Engineer: A glutamate sits mid-helix at this site, with valines and a methionine close by. The target is a carrier domain-containing protein from Pseudomonas, possibly just one domain of it, and the binder is a nanobody.

Target: MGGAVCDVERQIIEVLSVFFSGHYKIELDYRLVEDLHVDSLEVVEIVMVLNERLCIELTGEMVAKWETVRDICYWVVFCKEEG

Starting nanobody: QVQLVESGGGLVQPGGSLRLSCAASGFTLSKYLMSWVRQAPGEGFEWVSSIFRRGTVVDGDSAKGRFTTSRDDAKNTLYLQMSNLQPEDTGVYYCATINRDGSPGAFDSWGQGTQVTVSS

Analyst: That is target Glu45, with numbering sequential along each chain rather than by an antibody scheme. Every structure here, and every gain, loss or tie, is a computational estimate, not a measurement.

Engineer: The starting design is our template, and the first variant combines Leu33Tyr, Ser50Lys and Thr56Val. In CDR1, Leu33 packs against target Glu45, Met48 and Val49. In CDR2, Ser50 grazes target Val49, while Thr56 touches Val18 and Ser21 and hydrogen-bonds to the Val18 backbone. What happens?

Analyst: It is predicted to bind far worse, with no reliable pose. Crowding, a buried charge or the missing hydroxyl could each be responsible.

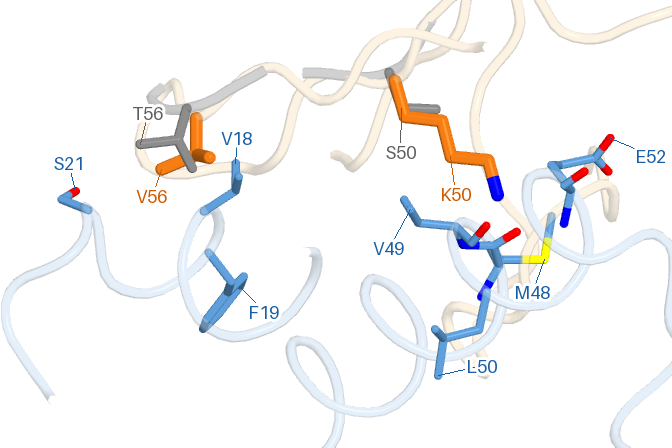
Thr56Val and Ser50Lys laid onto the earlier pose near target Val18 and Val49, with old side chains gray, new ones orange and target residues blue. Only one of the repeated predictions is pictured each time, with dashes for its possible hydrogen bonds; the description keeps to bonds found in a majority of the models.

Engineer: Binder Arg54, in CDR2, lies against target Phe19 and Phe20 and forms a salt bridge with Glu42. What about Arg54Asn?

Analyst: The calculation strongly disfavors it and cannot place it confidently. Short, neutral asparagine probably replaces neither arginine's reach across the rings nor its charge.

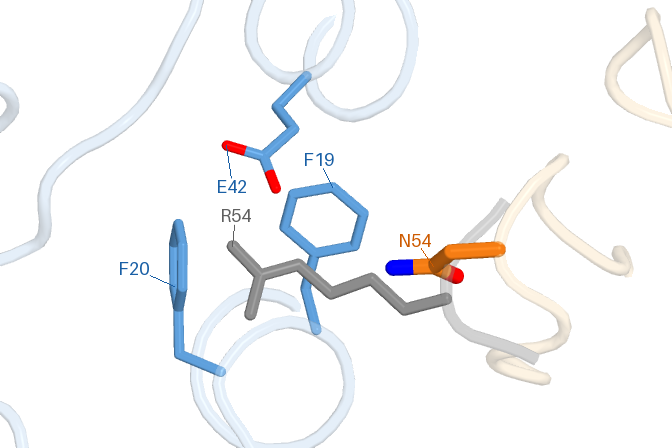
Arg54Asn beside target Phe19, Phe20 and Glu42.

Engineer: Next door, binder Arg53 pairs with target Asp39, Glu42 and Glu45, packs on Leu41 and Glu45, and makes a backbone hydrogen bond to Glu45. And Arg53Lys?

Analyst: It underperforms badly in silico, leaving no dependable pose. Lysine keeps the charge, so arginine's broad guanidinium group, which can engage several oxygens at once, seems to matter.

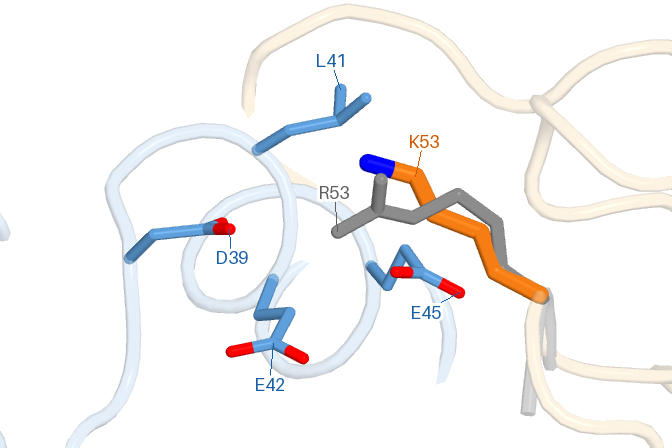
Arg53Lys laid onto the earlier pose near target Asp39, Glu42 and Glu45.

Engineer: Take Thr56Ser with Val57Phe. Binder Thr56 holds the target's Val18 backbone, and Val57 only brushes Val18.

Analyst: The pair is predicted to boost binding and enters the template. Ser56 keeps the hydrogen bond and packing with target Val18 but leaves Ser21, while Phe57 remains peripheral. The contacts don't explain the gain.

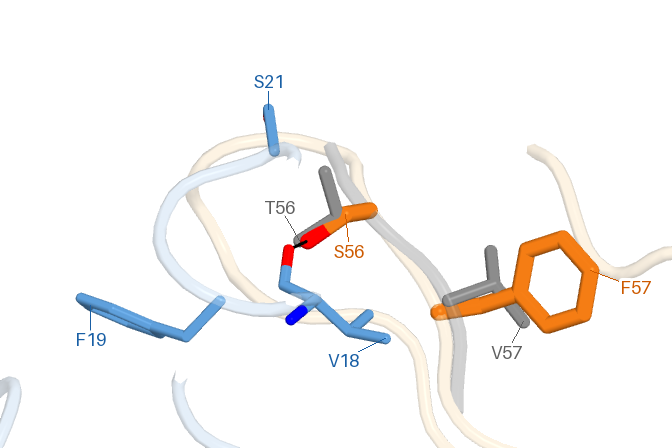
Thr56Ser and Val57Phe near target Val18, Phe19 and Ser21.

Engineer: What of Ser30Gly with Arg54Ser? Ser30, in CDR1, has no stable contact, whereas Arg54 spans target Phe19, Phe20 and Glu42.

Analyst: Predicted binding falls sharply, and no clear pose emerges. Losing Arg54 is the likelier cause, given the asparagine result.

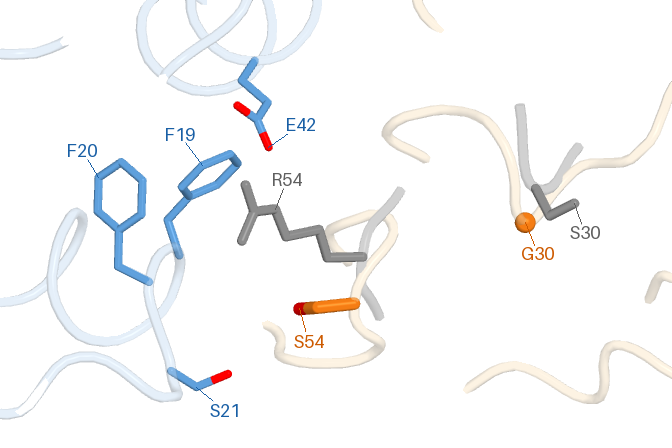
Arg54Ser and Ser30Gly, shown with target Phe19, Phe20 and Glu42.

Engineer: In CDR3, Phe107 initially touched target Met48 but has no steady partner in this template. How does Phe107Tyr fare?

Analyst: Predicted binding is about level, so the template stays. Tyr107 packs on target Met48 and hydrogen-bonds to Glu52. Binder Trp47 leaves target Val49, possibly offsetting that, although a like-charge approach between binder Lys64 and target Arg53 also disappears.

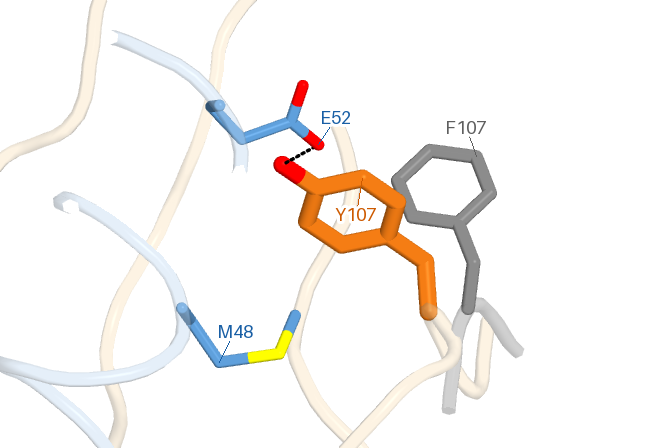
Phe107Tyr with target Met48 and Glu52.

Engineer: Consider Arg53His and Arg54Tyr together. Binder Arg53 now engages target Leu41 and Glu45, and Arg54 still meets the phenylalanines and Glu42.

Analyst: The variant is heavily disfavored by the calculation, with no trustworthy pose. Rings can pack, but these presumably cannot replace the salt bridges.

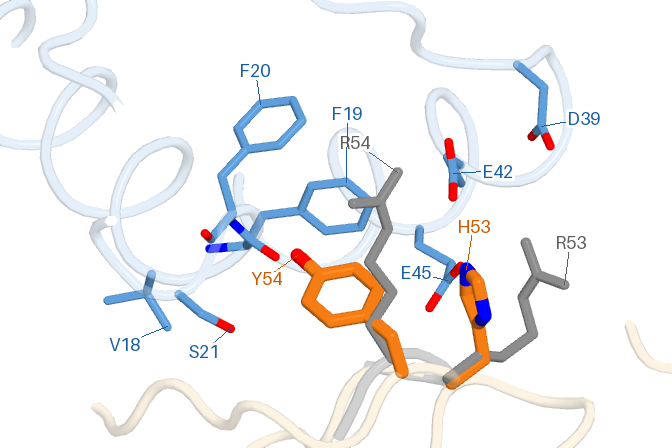
Arg53His and Arg54Tyr laid onto the earlier pose near target Phe19, Glu42 and Glu45.

Engineer: And Leu33Val, Arg53Lys and Gly102Pro? Binder Leu33 covers target Glu45, Met48 and Val49, Arg53 pairs with Glu45, and Gly102 in CDR3 skims Val44.

Analyst: They are predicted to diminish binding greatly, and the pose is unresolved. Arg53Lys did that alone, so we learn little about the other changes.

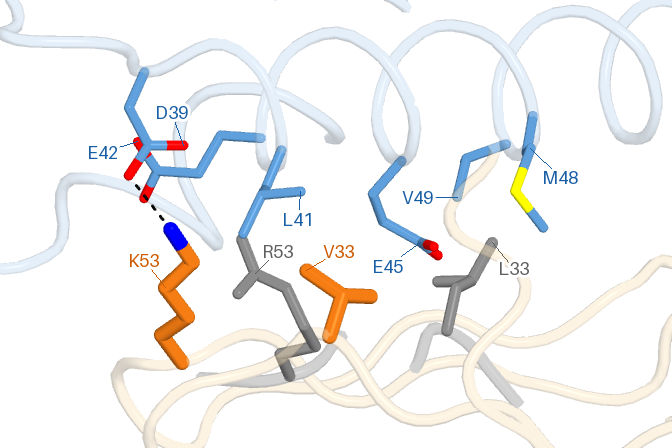
Arg53Lys and Leu33Val near target Glu42, Glu45, Met48 and Val49.

Engineer: Gly105, also in CDR3, hardly reaches target Met48. What does Gly105Val do?

Analyst: The calculation sees essentially no difference, and the glycine stays. Valine makes equally faint contact, suggesting a position at the rim.

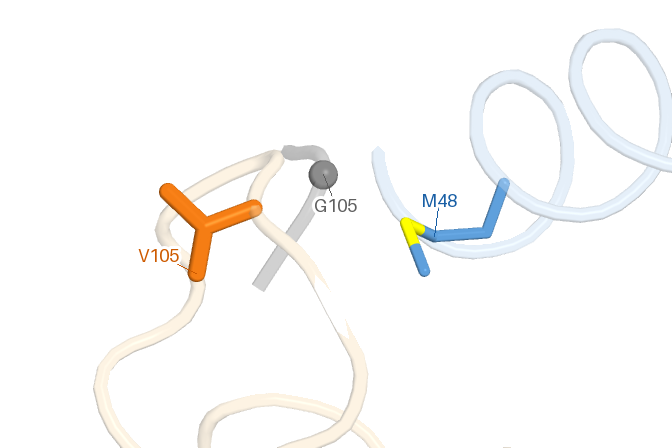
Gly105Val beside target Met48.

Engineer: How about Ser50Val with Arg54Glu? Binder Ser50 is just within reach of target Val49, and Arg54 pairs with Glu42.

Analyst: This variant falls far behind in silico and has no convincing pose. Glutamate would face target Glu42 with a like charge, a plausible cause, though the valine's share is unknown.

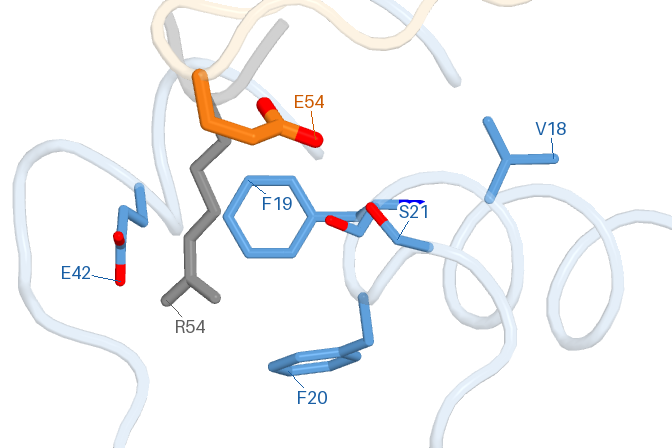
Arg54Glu laid onto the earlier pose near target Phe19, Phe20 and Glu42.

Engineer: Now Phe57Tyr, Gly102Ile and Phe107Tyr. Binder Phe57 grazes target Val18, Gly102 grazes Val44, and Phe107 has no steady partner.

Analyst: The combination outperforms the template in silico and replaces it. Tyr107 again meets target Met48 and Glu52, Tyr57 and Ile102 touch only lightly, and binder Pro104 gains packing on target Val47. Phe107Tyr was neutral alone, so the benefit may involve a repositioned CDR3, but no single change earns the credit.

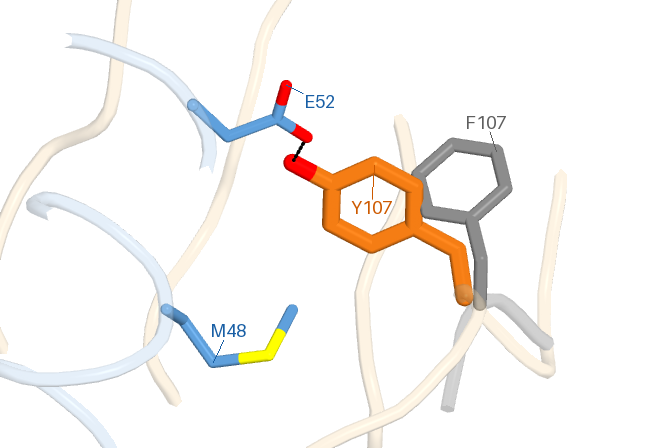
Phe107Tyr alongside target Met48 and Glu52.

Engineer: What about Phe52Tyr, Tyr57Phe and Pro104Ile? Phe52, in CDR2, nestles among target Phe19, Glu45 and Val49. Binder Tyr57 brushes target Val18, and Pro104 rests on Val47.

Analyst: The result is predicted to bind much worse. The contacts persist and Tyr52 adds target Val18, but framework Asp61 loses a salt bridge to target Arg53. A hydroxyl may suit that largely nonpolar pocket poorly, or removing proline may loosen CDR3.

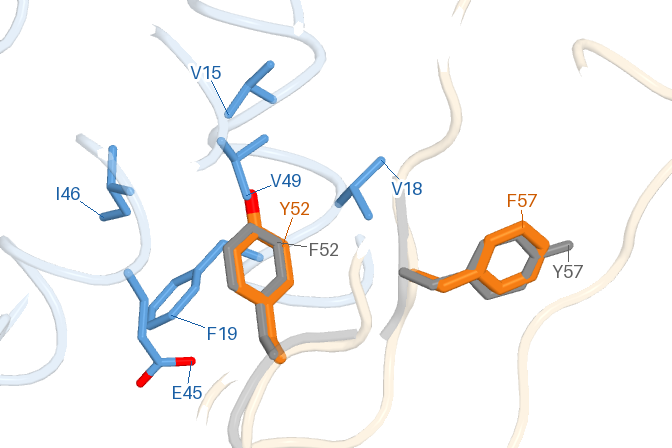
Phe52Tyr and Tyr57Phe near target Val18, Phe19, Glu45 and Val49.

Engineer: And Phe52Asn alone, replacing that ring between target Phe19, Glu45 and Val49?

Analyst: It is disfavored by a wide margin in the calculation. Asn52 touches target Phe19 and hydrogen-bonds to its backbone, but abandons Glu45 and Val49. Binder Leu33 and Val58 pick up target Phe19, while both CDR2 arginines lose some packing and the Asp61 salt bridge goes. A hydrogen bond apparently cannot substitute for filling this pocket.

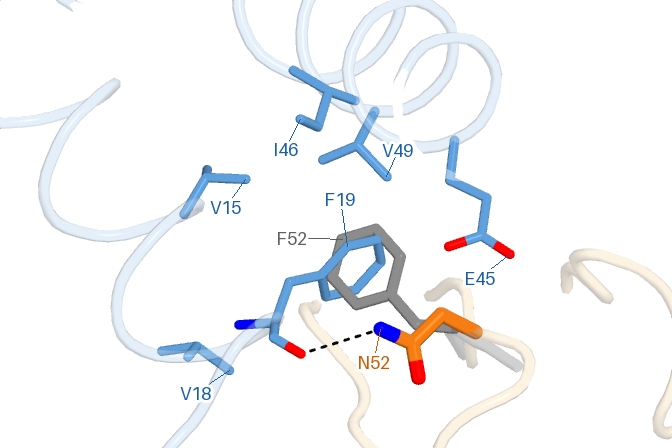
Phe52Asn among target Phe19, Glu45 and Val49.

Engineer: Take Leu33Tyr, Tyr57Phe and Ile98Gly. Binder Leu33 lies on target Glu45, Met48 and Val49, Tyr57 skims Val18, and Ile98 in CDR3 packs on Met48.

Analyst: The variant underperforms in silico. Tyr33 and Phe57 keep their predecessors' partners, but Gly98 scarcely reaches target Met48. Binder Tyr107 also leaves that methionine, though Asn99 moves onto it, and the Asp61 salt bridge is lost amid other shifts. Poorer cover of target Met48 may contribute, as may the bulk at binder position 33.

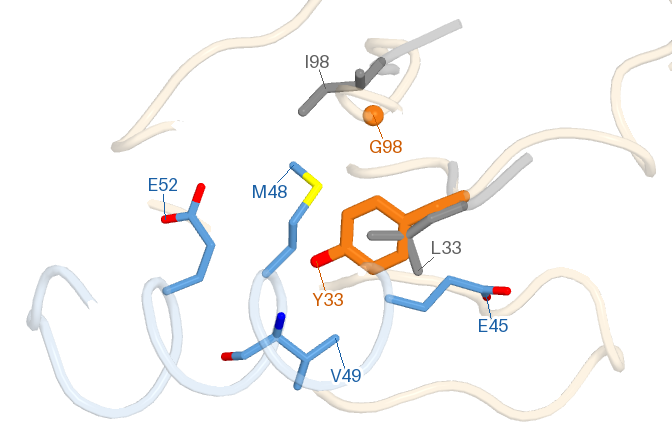
Leu33Tyr and Ile98Gly near target Glu45, Met48 and Val49.

Engineer: What does Leu33Ala do to that same contact with target Glu45, Met48 and Val49?

Analyst: It is favored by the calculation and becomes the template. Ala33 touches only target Glu45, but binder Arg100 gains target Leu41, and Ile102 gains Val47 and Thr59. Some contacts go: binder Arg53 with target Asp39, Pro104 with Val47, and Tyr107 with Met48. The smaller side chain probably lets CDR3 settle differently against the target.

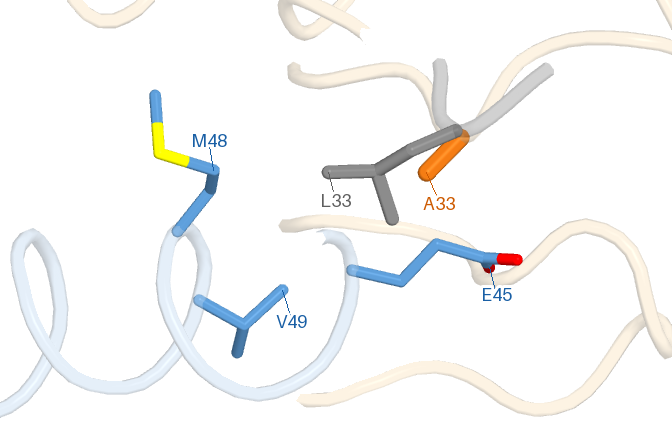
Leu33Ala beside target Glu45, Met48 and Val49.

Engineer: Consider Arg53Gln, Asp59Asn and Tyr107Trp. Binder Arg53 grips target Leu41 and Glu45, Asp59 in CDR2 barely meets the target's Arg53, and Tyr107 hydrogen-bonds to Glu52.

Analyst: A steep drop in binding is predicted, without a credible pose. Neutral glutamine cannot form the salt bridge to target Glu45, a likely cause, though the other changes may add to it.

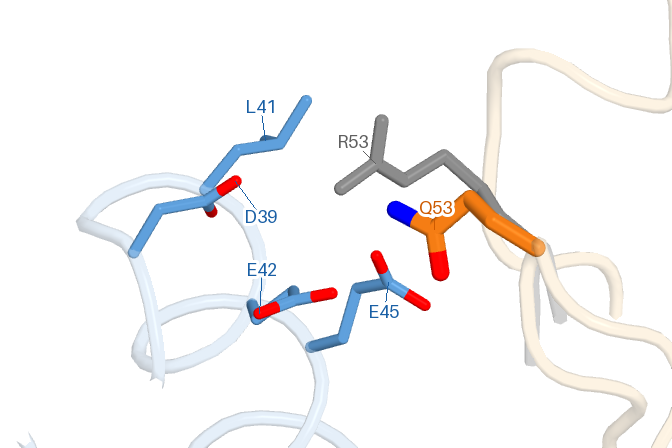
Arg53Gln laid onto the earlier pose near target Leu41, Glu42 and Glu45.

Engineer: Binder Tyr57 still only brushes target Val18. What about Tyr57Val?

Analyst: It roughly ties in silico, so tyrosine is retained. Valine is just as marginal, while binder Ser56 gains a hydrogen bond to the target's Phe19 backbone and Arg54 loses packing on Phe20. Position 57 looks tolerant.

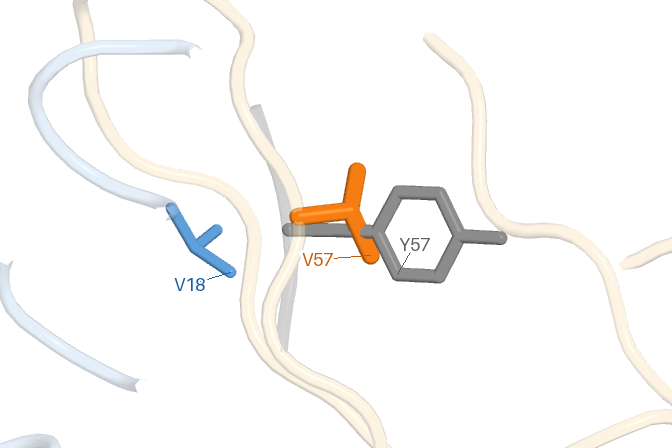
Tyr57Val near target Val18.

Engineer: And Ser50Pro, Arg54Val and Ser56Thr? Binder Ser50 grazes target Val49, Arg54 spans Phe19, Phe20 and Glu42, and Ser56 bonds to the Val18 backbone.

Analyst: They are predicted to diminish binding severely, and no pose is secure. Valine removes the arginine's reach and charge, and proline may distort the binder's strand.

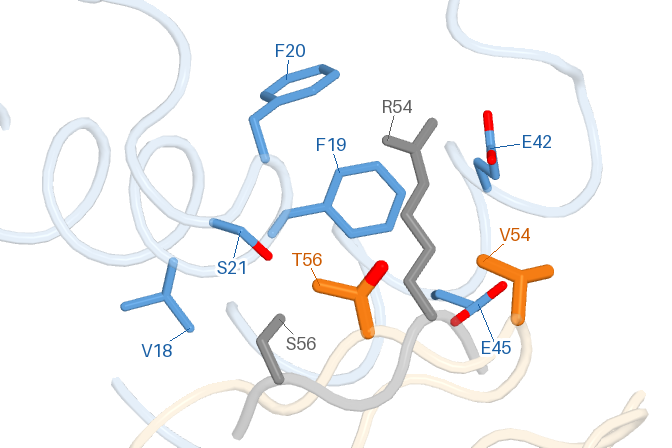
Ser56Thr and Arg54Val laid onto the earlier pose near target Val18, Phe19 and Glu42.

Engineer: Which design is best overall?

Analyst: The one carrying Leu33Ala, Thr56Ser, Val57Tyr, Gly102Ile and Phe107Tyr. It is predicted to bind far better than the start, with a confidently modelled interface.

Final nanobody: QVQLVESGGGLVQPGGSLRLSCAASGFTLSKYAMSWVRQAPGEGFEWVSSIFRRGSYVDGDSAKGRFTTSRDDAKNTLYLQMSNLQPEDTGVYYCATINRDISPGAYDSWGQGTQVTVSS

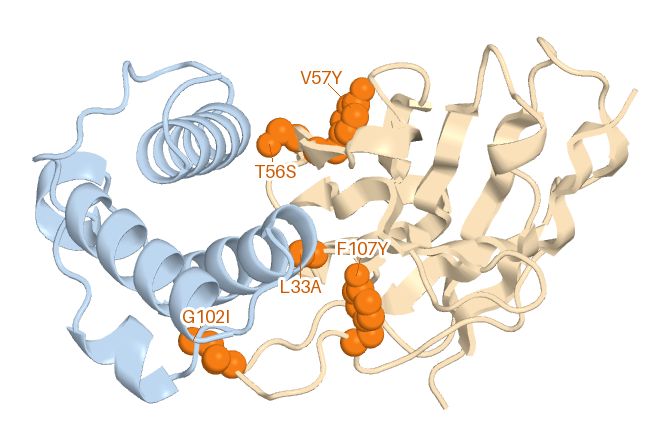
The final complex, with the target pale blue, the binder pale orange and side chains that differ from the start as orange spheres.

Engineer: So what does this target want from a binder?

Analyst: The predictions favor a CDR2 core of Phe52, Arg53 and Arg54. Phenylalanine fills the pocket by target Phe19 and Val49, while the arginines combine packing with salt bridges to target Glu45 and Glu42. Around that core, they favor a small residue at binder position 33 and a hydroxyl at 56 for the target's Val18 backbone.

With less support from isolated changes, they also favor Ile98 on target Met48, Ile102 over the target patch of Val44, Val47, Thr59, Gly60 and Val63, and Tyr107 bonding to target Glu52. Binder positions 57 and 105 appear flexible in what they accept. The changes to avoid, by these estimates, are a polar residue at 52 and any of the tested replacements for either arginine, even lysine at 53.